The binder, an antibody Fv, covers a surface of the Hahella UPF0235 protein HCH_06357 made mainly of β-strands and adjoining loops. Segments from near both ends of the target chain meet here, placing leucine and isoleucine side chains among polar and charged ones.

Target sequence: MSDPAASRCVSLQDEQTLILQCHLQPGAKKDEIVGTHGDALKIKISAPPIDGRANQQLVRFLAKLCRVKQQDVQILAGESSRQKRIRVQNLTDIPKLLKPYI

Starting design: VH: EVQLVQSGAEVKKPGASVKVSCKASGYDATKLFLHWVRQAPGQGLEWIGGISAKFDLTFYRRKFQGRVTMTADTSTSTVYMELSSLRSEDTAVYYCARLYSTTKGLDYWGQGTLVTVSS VL: DVQVTQSPSSLSASVGDRVTITCRSSESFKFSNGDNYLSWYLHKPGKAPQLLIYEVSKLESGVPDRFSGSGSGTDFTLTISSLQPEDFATYYCQQNYNSISTFGQGTKVEIK

Predicted starting complex, target first:
Amino acid sequence: MSDPAASRCVSLQDEQTLILQCHLQPGAKKDEIVGTHGDALKIKISAPPIDGRANQQLVRFLAKLCRVKQQDVQILAGESSRQKRIRVQNLTDIPKLLKPYI
Amino acid sequence: EVQLVQSGAEVKKPGASVKVSCKASGYDATKLFLHWVRQAPGQGLEWIGGISAKFDLTFYRRKFQGRVTMTADTSTSTVYMELSSLRSEDTAVYYCARLYSTTKGLDYWGQGTLVTVSS
Amino acid sequence: DVQVTQSPSSLSASVGDRVTITCRSSESFKFSNGDNYLSWYLHKPGKAPQLLIYEVSKLESGVPDRFSGSGSGTDFTLTISSLQPEDFATYYCQQNYNSISTFGQGTKVEIK
């Protein structure tokens, strides 16, 4: 039985919108979801943390994963931090990779 | 126009279960995202949980975990809430309501269903 | 879970009075874009609740402009600028956070 606070790294805000609490690892070989880090979804990103490149790649990764436009992925908090709160809008389906964390 | 029509009043004995229905009309049944709220006599509104029919996901307040089950039948545009192991404290009016989004809250409500639990 | 507390629990007022109801959330939820997901409802016996205010201060369609909302952080206020006969009801705030929701205990507004 999981603690609701410990499992709140992805939540459904409405019928088309997810909110993700993320812990970002930039500079990886590939983009991937690798589990959790505390209360956050741990995500590796294949871009360095330079000039917003990791943020841009994170947006591209999540947009592709969720099959939405990049403009539908918004960093709500933590733009200069590894700890990020992200909104993904206009979902037609929830990716299987994210369902375990809801 | 959006309408939520609930099943009629129920009288139950302690330990029984009740299943309340909420039929939605006036919008796309595959997008059913409904929440259940109750009000016991002399008490305030209490959120029970919600269901997204589109994504087959349920969200329950911890207090109700293990006693509540929400299901959806998109072919009839109907959501059900079943509450088991009923106690006298479960006597309340039960509402279904549409969640437009967490930013706007619950914009359309059913008429309510009185559930009375008595010996 | 988020705890939400309203004040006062009840009040008596006359038609034409200015009424203020406060709501305090046990957690502050701050987004870099300024979003906050607090709403206000009106509830009369025998009727379903009615949404009045969403996102702290935005008026729901069809709701009279004598209703207004304000606040930030953990402290929020519903104001009725000039109380009308139809406004005698119980008012609830609701804080949404992630996939869960919490109502305040309610404020009953009664005729003096």

All structures and outcomes here are computed rather than measured, with binding predicted from a model's score for the interface. Numbering runs sequentially along each chain and follows no antibody scheme. Binder residues carry the prefix VH or VL, and residues without a prefix belong to the target.

In the starting design, the heavy-chain loops lie over the stretch from Leu12 to Glu15 and the loop from Leu91 to Ile94. CDR-L1 meets Gln13, Leu76, Arg85 and Arg87, while CDR-L3 reaches Arg85 and the backbone of Leu12. Each step makes a mutation in the baseline, the best design so far, and is judged against it.

## Step 1: VL F31W

With VL F31W in CDR-L1, the design is a better predicted binder and becomes the baseline. The phenylalanine rests on Leu76 and Arg85, whereas the larger tryptophan lies against Gln21 and Gln83 in a shifted pose. VL Asn98 now meets Arg8, but VH Phe59 leaves Leu12, VH Thr102 stops packing against Gln13, and VL Ser32 loses its backbone-to-backbone hydrogen bond with Leu76. With so much rearranged, the benefit cannot be assigned to any one contact.

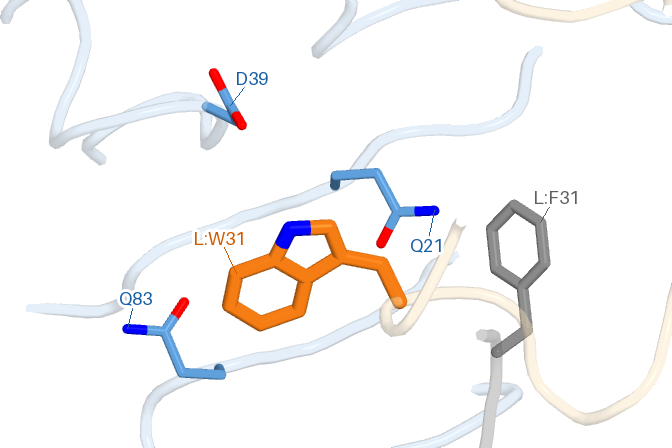
VL F31W near Gln21, Asp39 and Gln83, with the old binder laid onto the new pose, the old side chain gray, the new one orange and target residues blue. Only one of the repeated predictions is pictured each time, with dashes for its possible hydrogen bonds; a bond that most other predictions lack is treated as absent in the text.

## Step 2: VL S99N

VL S99N in CDR-L3 is predicted to strengthen binding and is carried forward. Both serine and asparagine hydrogen-bond to the backbone of Leu12, but asparagine also sits against Ser11, and VH Thr102 regains its packing with Gln13. The slightly longer amide probably fills the space beside this strand more fully while preserving the polar link.

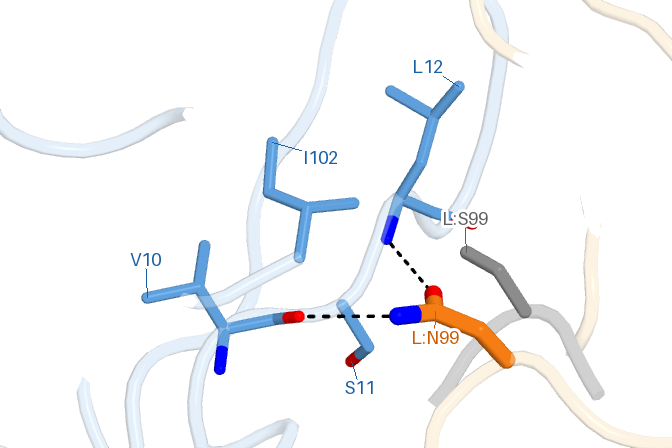
VL S99N, shown with Val10, Ser11, Leu12 and Ile102.

## Step 3: VH F33Y

VH F33Y in CDR-H1 leaves predicted binding about the same, so the baseline keeps phenylalanine. Either ring contacts Leu12 and Asp14. Tyrosine adds a hydrogen bond to the Leu12 backbone and touches Glu15, but the cost of stripping water from its hydroxyl may cancel these gains.

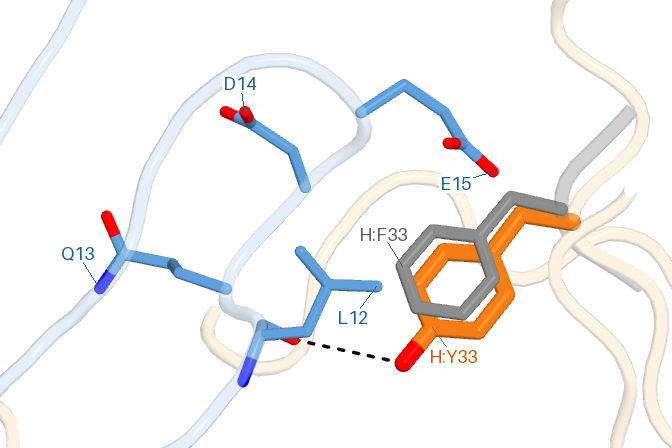
VH F33Y beside Leu12, Gln13, Asp14 and Glu15.

## Step 4: VH S101T

The CDR-H3 mutation VH S101T is inferior by the score and is dropped. Serine nestles against Gln13, while threonine instead hydrogen-bonds to that residue's backbone. Nearby VH Thr103 loses contact with Gln13, although VL Asn33 gains contact with Arg85. The branched side chain may disturb how the loop settles on the strand.

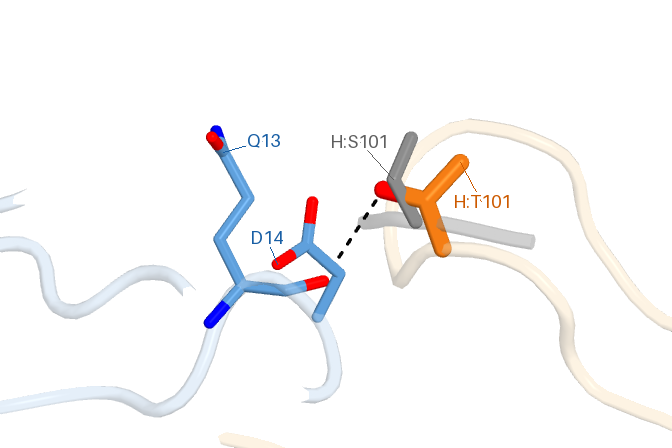
VH S101T next to Gln13 and Asp14.

## Step 5: VH L99A

VH L99A, also in CDR-H3, makes the design less likely to bind, by the model, and leucine stays. Neither side chain touches the target consistently, so the effect appears indirect. VH Ser101 and VH Thr102 gain contacts with Asp14 and the Gln13 backbone, respectively. However, VH Lys54 releases Thr92 and the Leu91 backbone, and VL Tyr37 loses its hydrogen bond to Arg85. The bulk of leucine plausibly supports the surrounding loops.

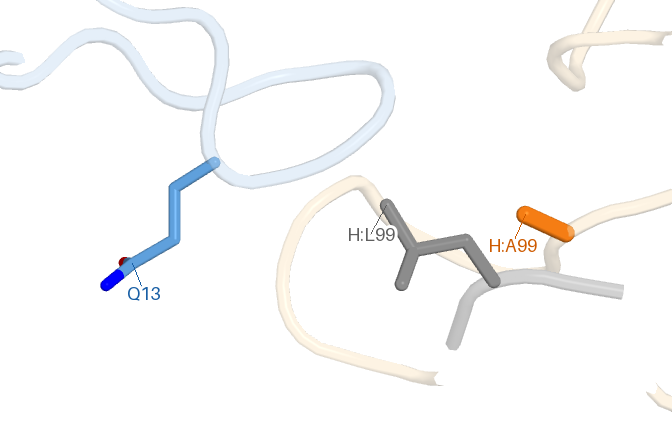
VH L99A, with Gln13 in view.

## Step 6: VL Y37R

VL Y37R in CDR-L1 gives a poorer predicted binder and is not kept. Tyrosine hydrogen-bonds to Arg85. Arginine bonds to Ser11 instead and brings its positive charge close to that of Arg85, while VH Thr103 comes away from Gln13. Charge repulsion, together with the lost tyrosine bond, is a likely cause.

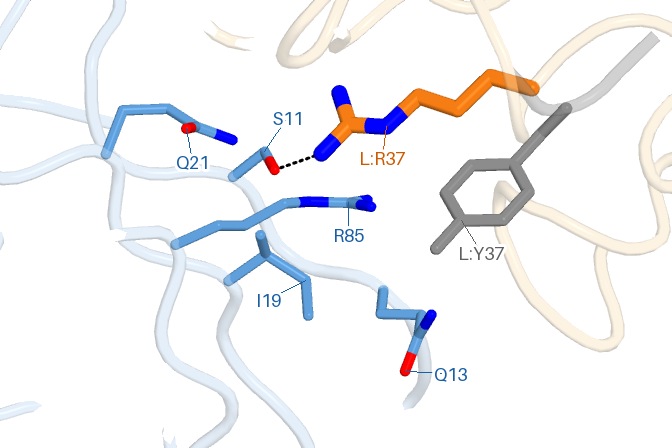
VL Y37R among Ser11, Gln13, Ile19, Gln21 and Arg85.

## Step 7: VL W31L

VL W31L is about equal to the baseline by the score, and tryptophan remains. Leucine gives up the contact with Gln21 and finds no lasting partner, while VL Asn99 gains packing against Leu12. This suggests that the contact between the indole ring and Gln21 is dispensable in this background.

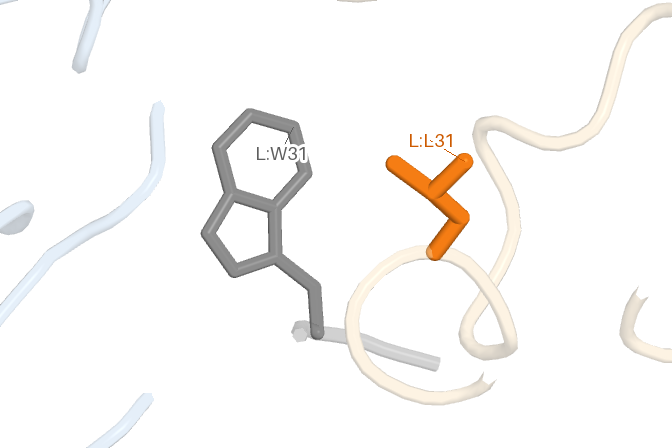
VL W31L, with the old binder laid onto the new pose and no target residue near enough to draw.

## Step 8: VL N98Y

In CDR-L3, VL N98Y is predicted to weaken binding and is set aside. Asparagine only grazes Ser7 and Arg8, whereas tyrosine presses against Arg8 and Gln21, and VL Glu27 forms a salt bridge with Arg8. These added contacts do not explain the decline. One possibility is that a large ring is awkward to accommodate in this part of the loop.

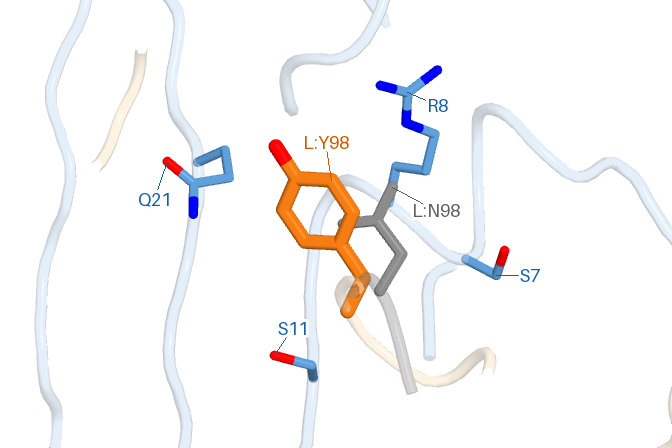
VL N98Y alongside Ser7, Arg8, Ser11 and Gln21.

## Step 9: VL N99F

VL N99F produces a far poorer predicted binder, so asparagine is retained. Phenylalanine leans on Leu12, but its side chain cannot hydrogen-bond to that backbone, and the Ser11 contact disappears. The pose moves: VH Leu32 meets Glu15 and the VH Phe55 backbone bonds to the target's Lys99, while VH Phe33 leaves Asp14 and VH Lys54 loses its packing with Glu15 and its bond to Leu91. Since serine and asparagine both bond to the Leu12 backbone, a compact polar residue here probably helps hold the Fv in register.

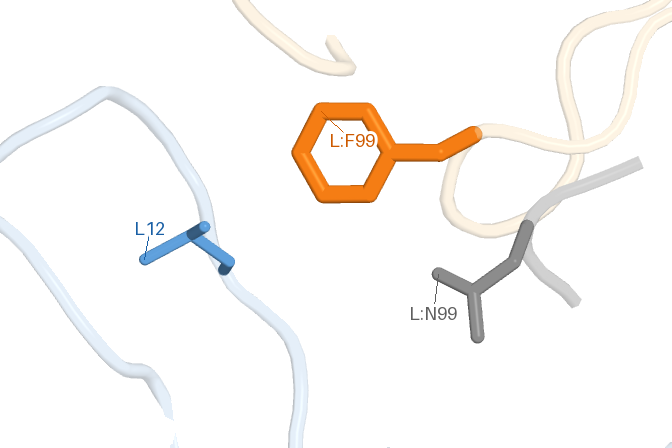
VL N99F beside Leu12, with the old binder superimposed on the new pose.

## Step 10: VH F59E

With VH F59E in CDR-H2, the design is inferior by the score, and the baseline stands. Phenylalanine spans Leu12 and Ile102, and glutamate trades these contacts for a salt bridge with Arg8. Covering the hydrophobic patch seems to be worth more than this ion pair, whose partners can also be satisfied by water.

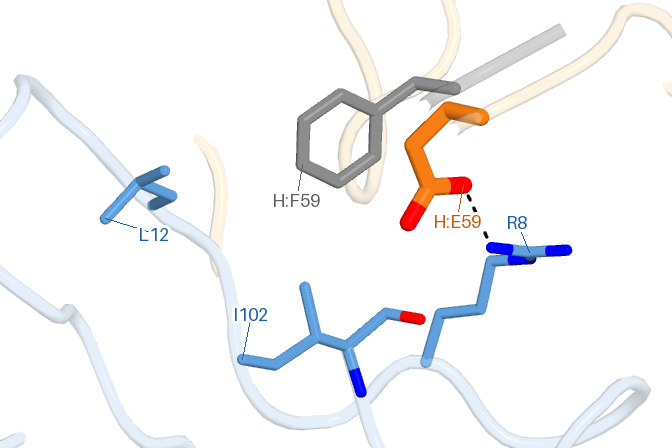
VH F59E, shown with Arg8, Leu12 and Ile102.

## Step 11: VL N33D

VL N33D in CDR-L1 makes the design more likely to bind, by the model, and joins the baseline. Asparagine has no persistent contact with the target, but the similarly sized aspartate lies against Arg85 and forms a salt bridge with it. VL Asp35 loses its own bridge to Arg85, and VH Thr103 parts from Gln13. The arginine thus changes partners, which suggests that VL position 33 presents a carboxylate to it more favorably.

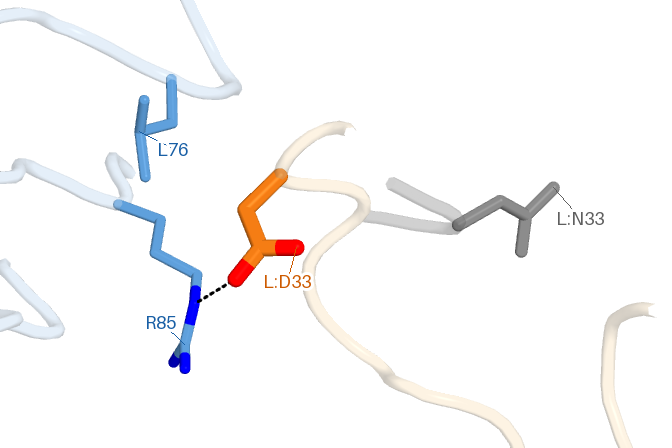
VL N33D near Leu76 and Arg85, with the old binder overlaid on the new pose.

## Step 12: VL W31T

VL W31T is predicted to weaken binding and is not adopted. In the current baseline, tryptophan stretches across Gln21, Gln83, Lys84 and Arg85. Threonine reaches only Arg85, although VH Thr103 returns to Gln13. Lost coverage may contribute, yet leucine is tolerated in step 7 without lasting contacts. The small, polar, β-branched threonine may suit the loop less well, or the ring may matter more once VL Asp33 is present.

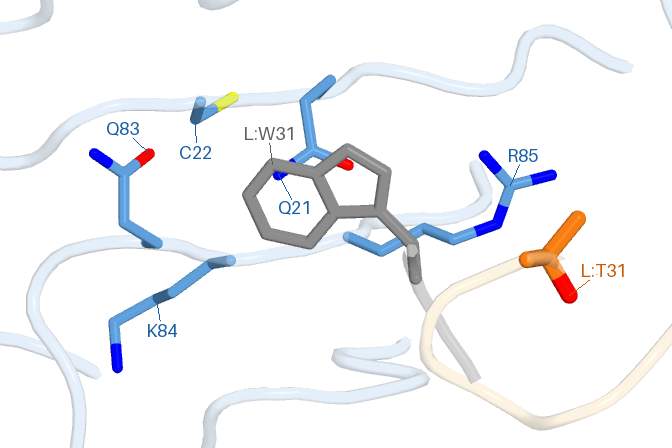
VL W31T with Gln21, Cys22, Gln83, Lys84 and Arg85.

## Step 13: VL D35E

The CDR-L1 mutation VL D35E yields a poorer predicted binder, and aspartate stays. Aspartate just brushes Gln13, while the longer glutamate hydrogen-bonds to it and rests against Ile19 and Arg85. The charge is unchanged and the contacts offer no clear explanation, though fixing a more flexible side chain in place could carry a cost.

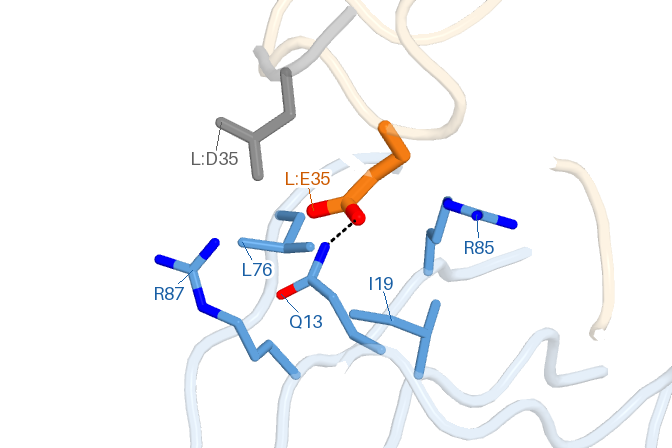
VL D35E among Gln13, Ile19, Leu76, Arg85 and Arg87.

## Step 14: VL N98S

VL N98S is superior by the score and is taken into the baseline. Asparagine here hydrogen-bonds to the backbone of Arg8, whereas serine makes only a glancing contact with Ser11, so direct contacts do not account for the gain. Serine ranks above asparagine, and asparagine above tyrosine in step 8, suggesting that a small side chain lets CDR-L3 settle more easily.

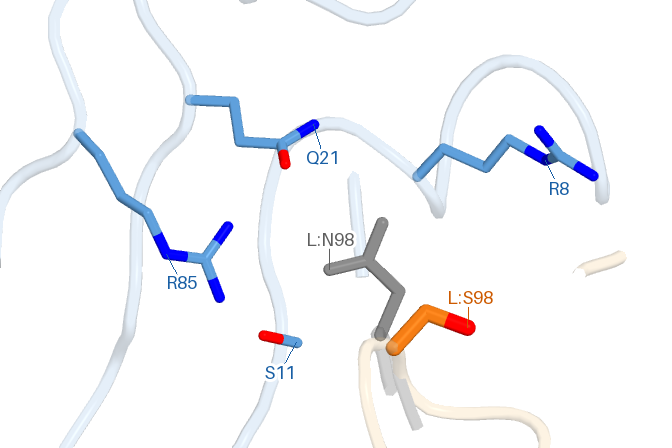
VL N98S near Arg8, Ser11, Gln21 and Arg85.

## Step 15: VH F33Y

Made in the updated baseline, VH F33Y leaves the design about as likely to bind, by the model, and is not carried forward. Tyrosine keeps the ring contacts with Leu12 and Asp14 and bonds to the Leu12 backbone. It also touches Glu15 and hydrogen-bonds to it through its own backbone. As in step 3, the ring common to both residues appears to supply what matters.

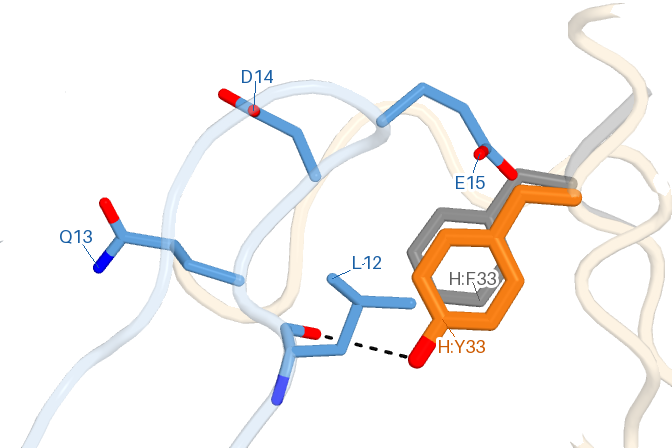
VH F33Y, shown with Leu12, Gln13, Asp14 and Glu15.

## The final design

The best design of the series is that of step 14, which carries VL F31W/N33D/N98S/S99N with VH unchanged. It is a far better predicted binder than the starting design, and its interface is modelled with confidence.

Final design: VH: EVQLVQSGAEVKKPGASVKVSCKASGYDATKLFLHWVRQAPGQGLEWIGGISAKFDLTFYRRKFQGRVTMTADTSTSTVYMELSSLRSEDTAVYYCARLYSTTKGLDYWGQGTLVTVSS VL: DVQVTQSPSSLSASVGDRVTITCRSSESFKWSDGDNYLSWYLHKPGKAPQLLIYEVSKLESGVPDRFSGSGSGTDFTLTISSLQPEDFATYYCQQNYSNISTFGQGTKVEIK

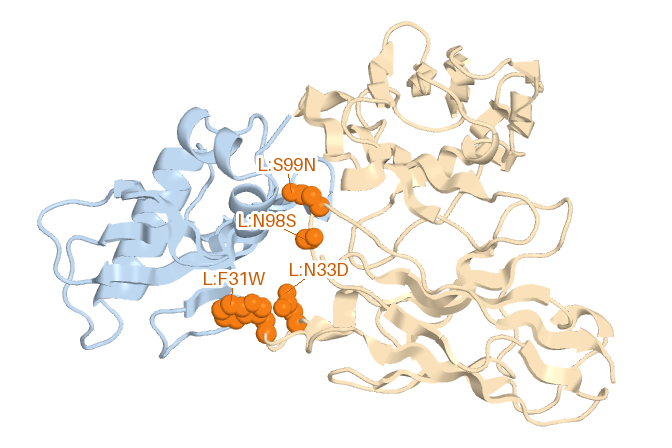
The whole final complex, with the target pale blue, the binder pale orange and side chains that differ from the start as orange spheres.

## What the target wants from a binder

The predictions favor hydrogen bonds to the backbone of the strand around Leu12, flanked by hydrophobic cover. In the final design, VL Asn99 bonds to the backbones of Val10 and Leu12, and VH Thr102 pairs with Gln13 backbone to backbone. VH Phe33, VH Phe55 and VH Phe59 gather around Leu12, with tyrosine serving about equally at VH position 33. VH Leu57 meets Ile102 and VH Lys54 bonds to the Glu15 and Leu91 backbones, although these residues, like VH Phe55 and VH Thr102, are never varied.

Around Arg85, the preferred arrangement is an aspartate at VL position 33, a hydrogen-bonding tyrosine at VL position 37 and a tryptophan at VL position 31, where leucine does about as well in an earlier background. Serine is favored at VL position 98 and VH position 101, aspartate over glutamate at VL position 35, and leucine over alanine at VH position 99.

The predictions disfavor positive charge beside Arg85, an acid in place of VH Phe59, threonine at VL position 31, and aromatic rings at VL position 98 and, most of all, VL position 99. Added contacts alone are an unreliable guide on this surface, since several mutations gain them without improving predicted binding.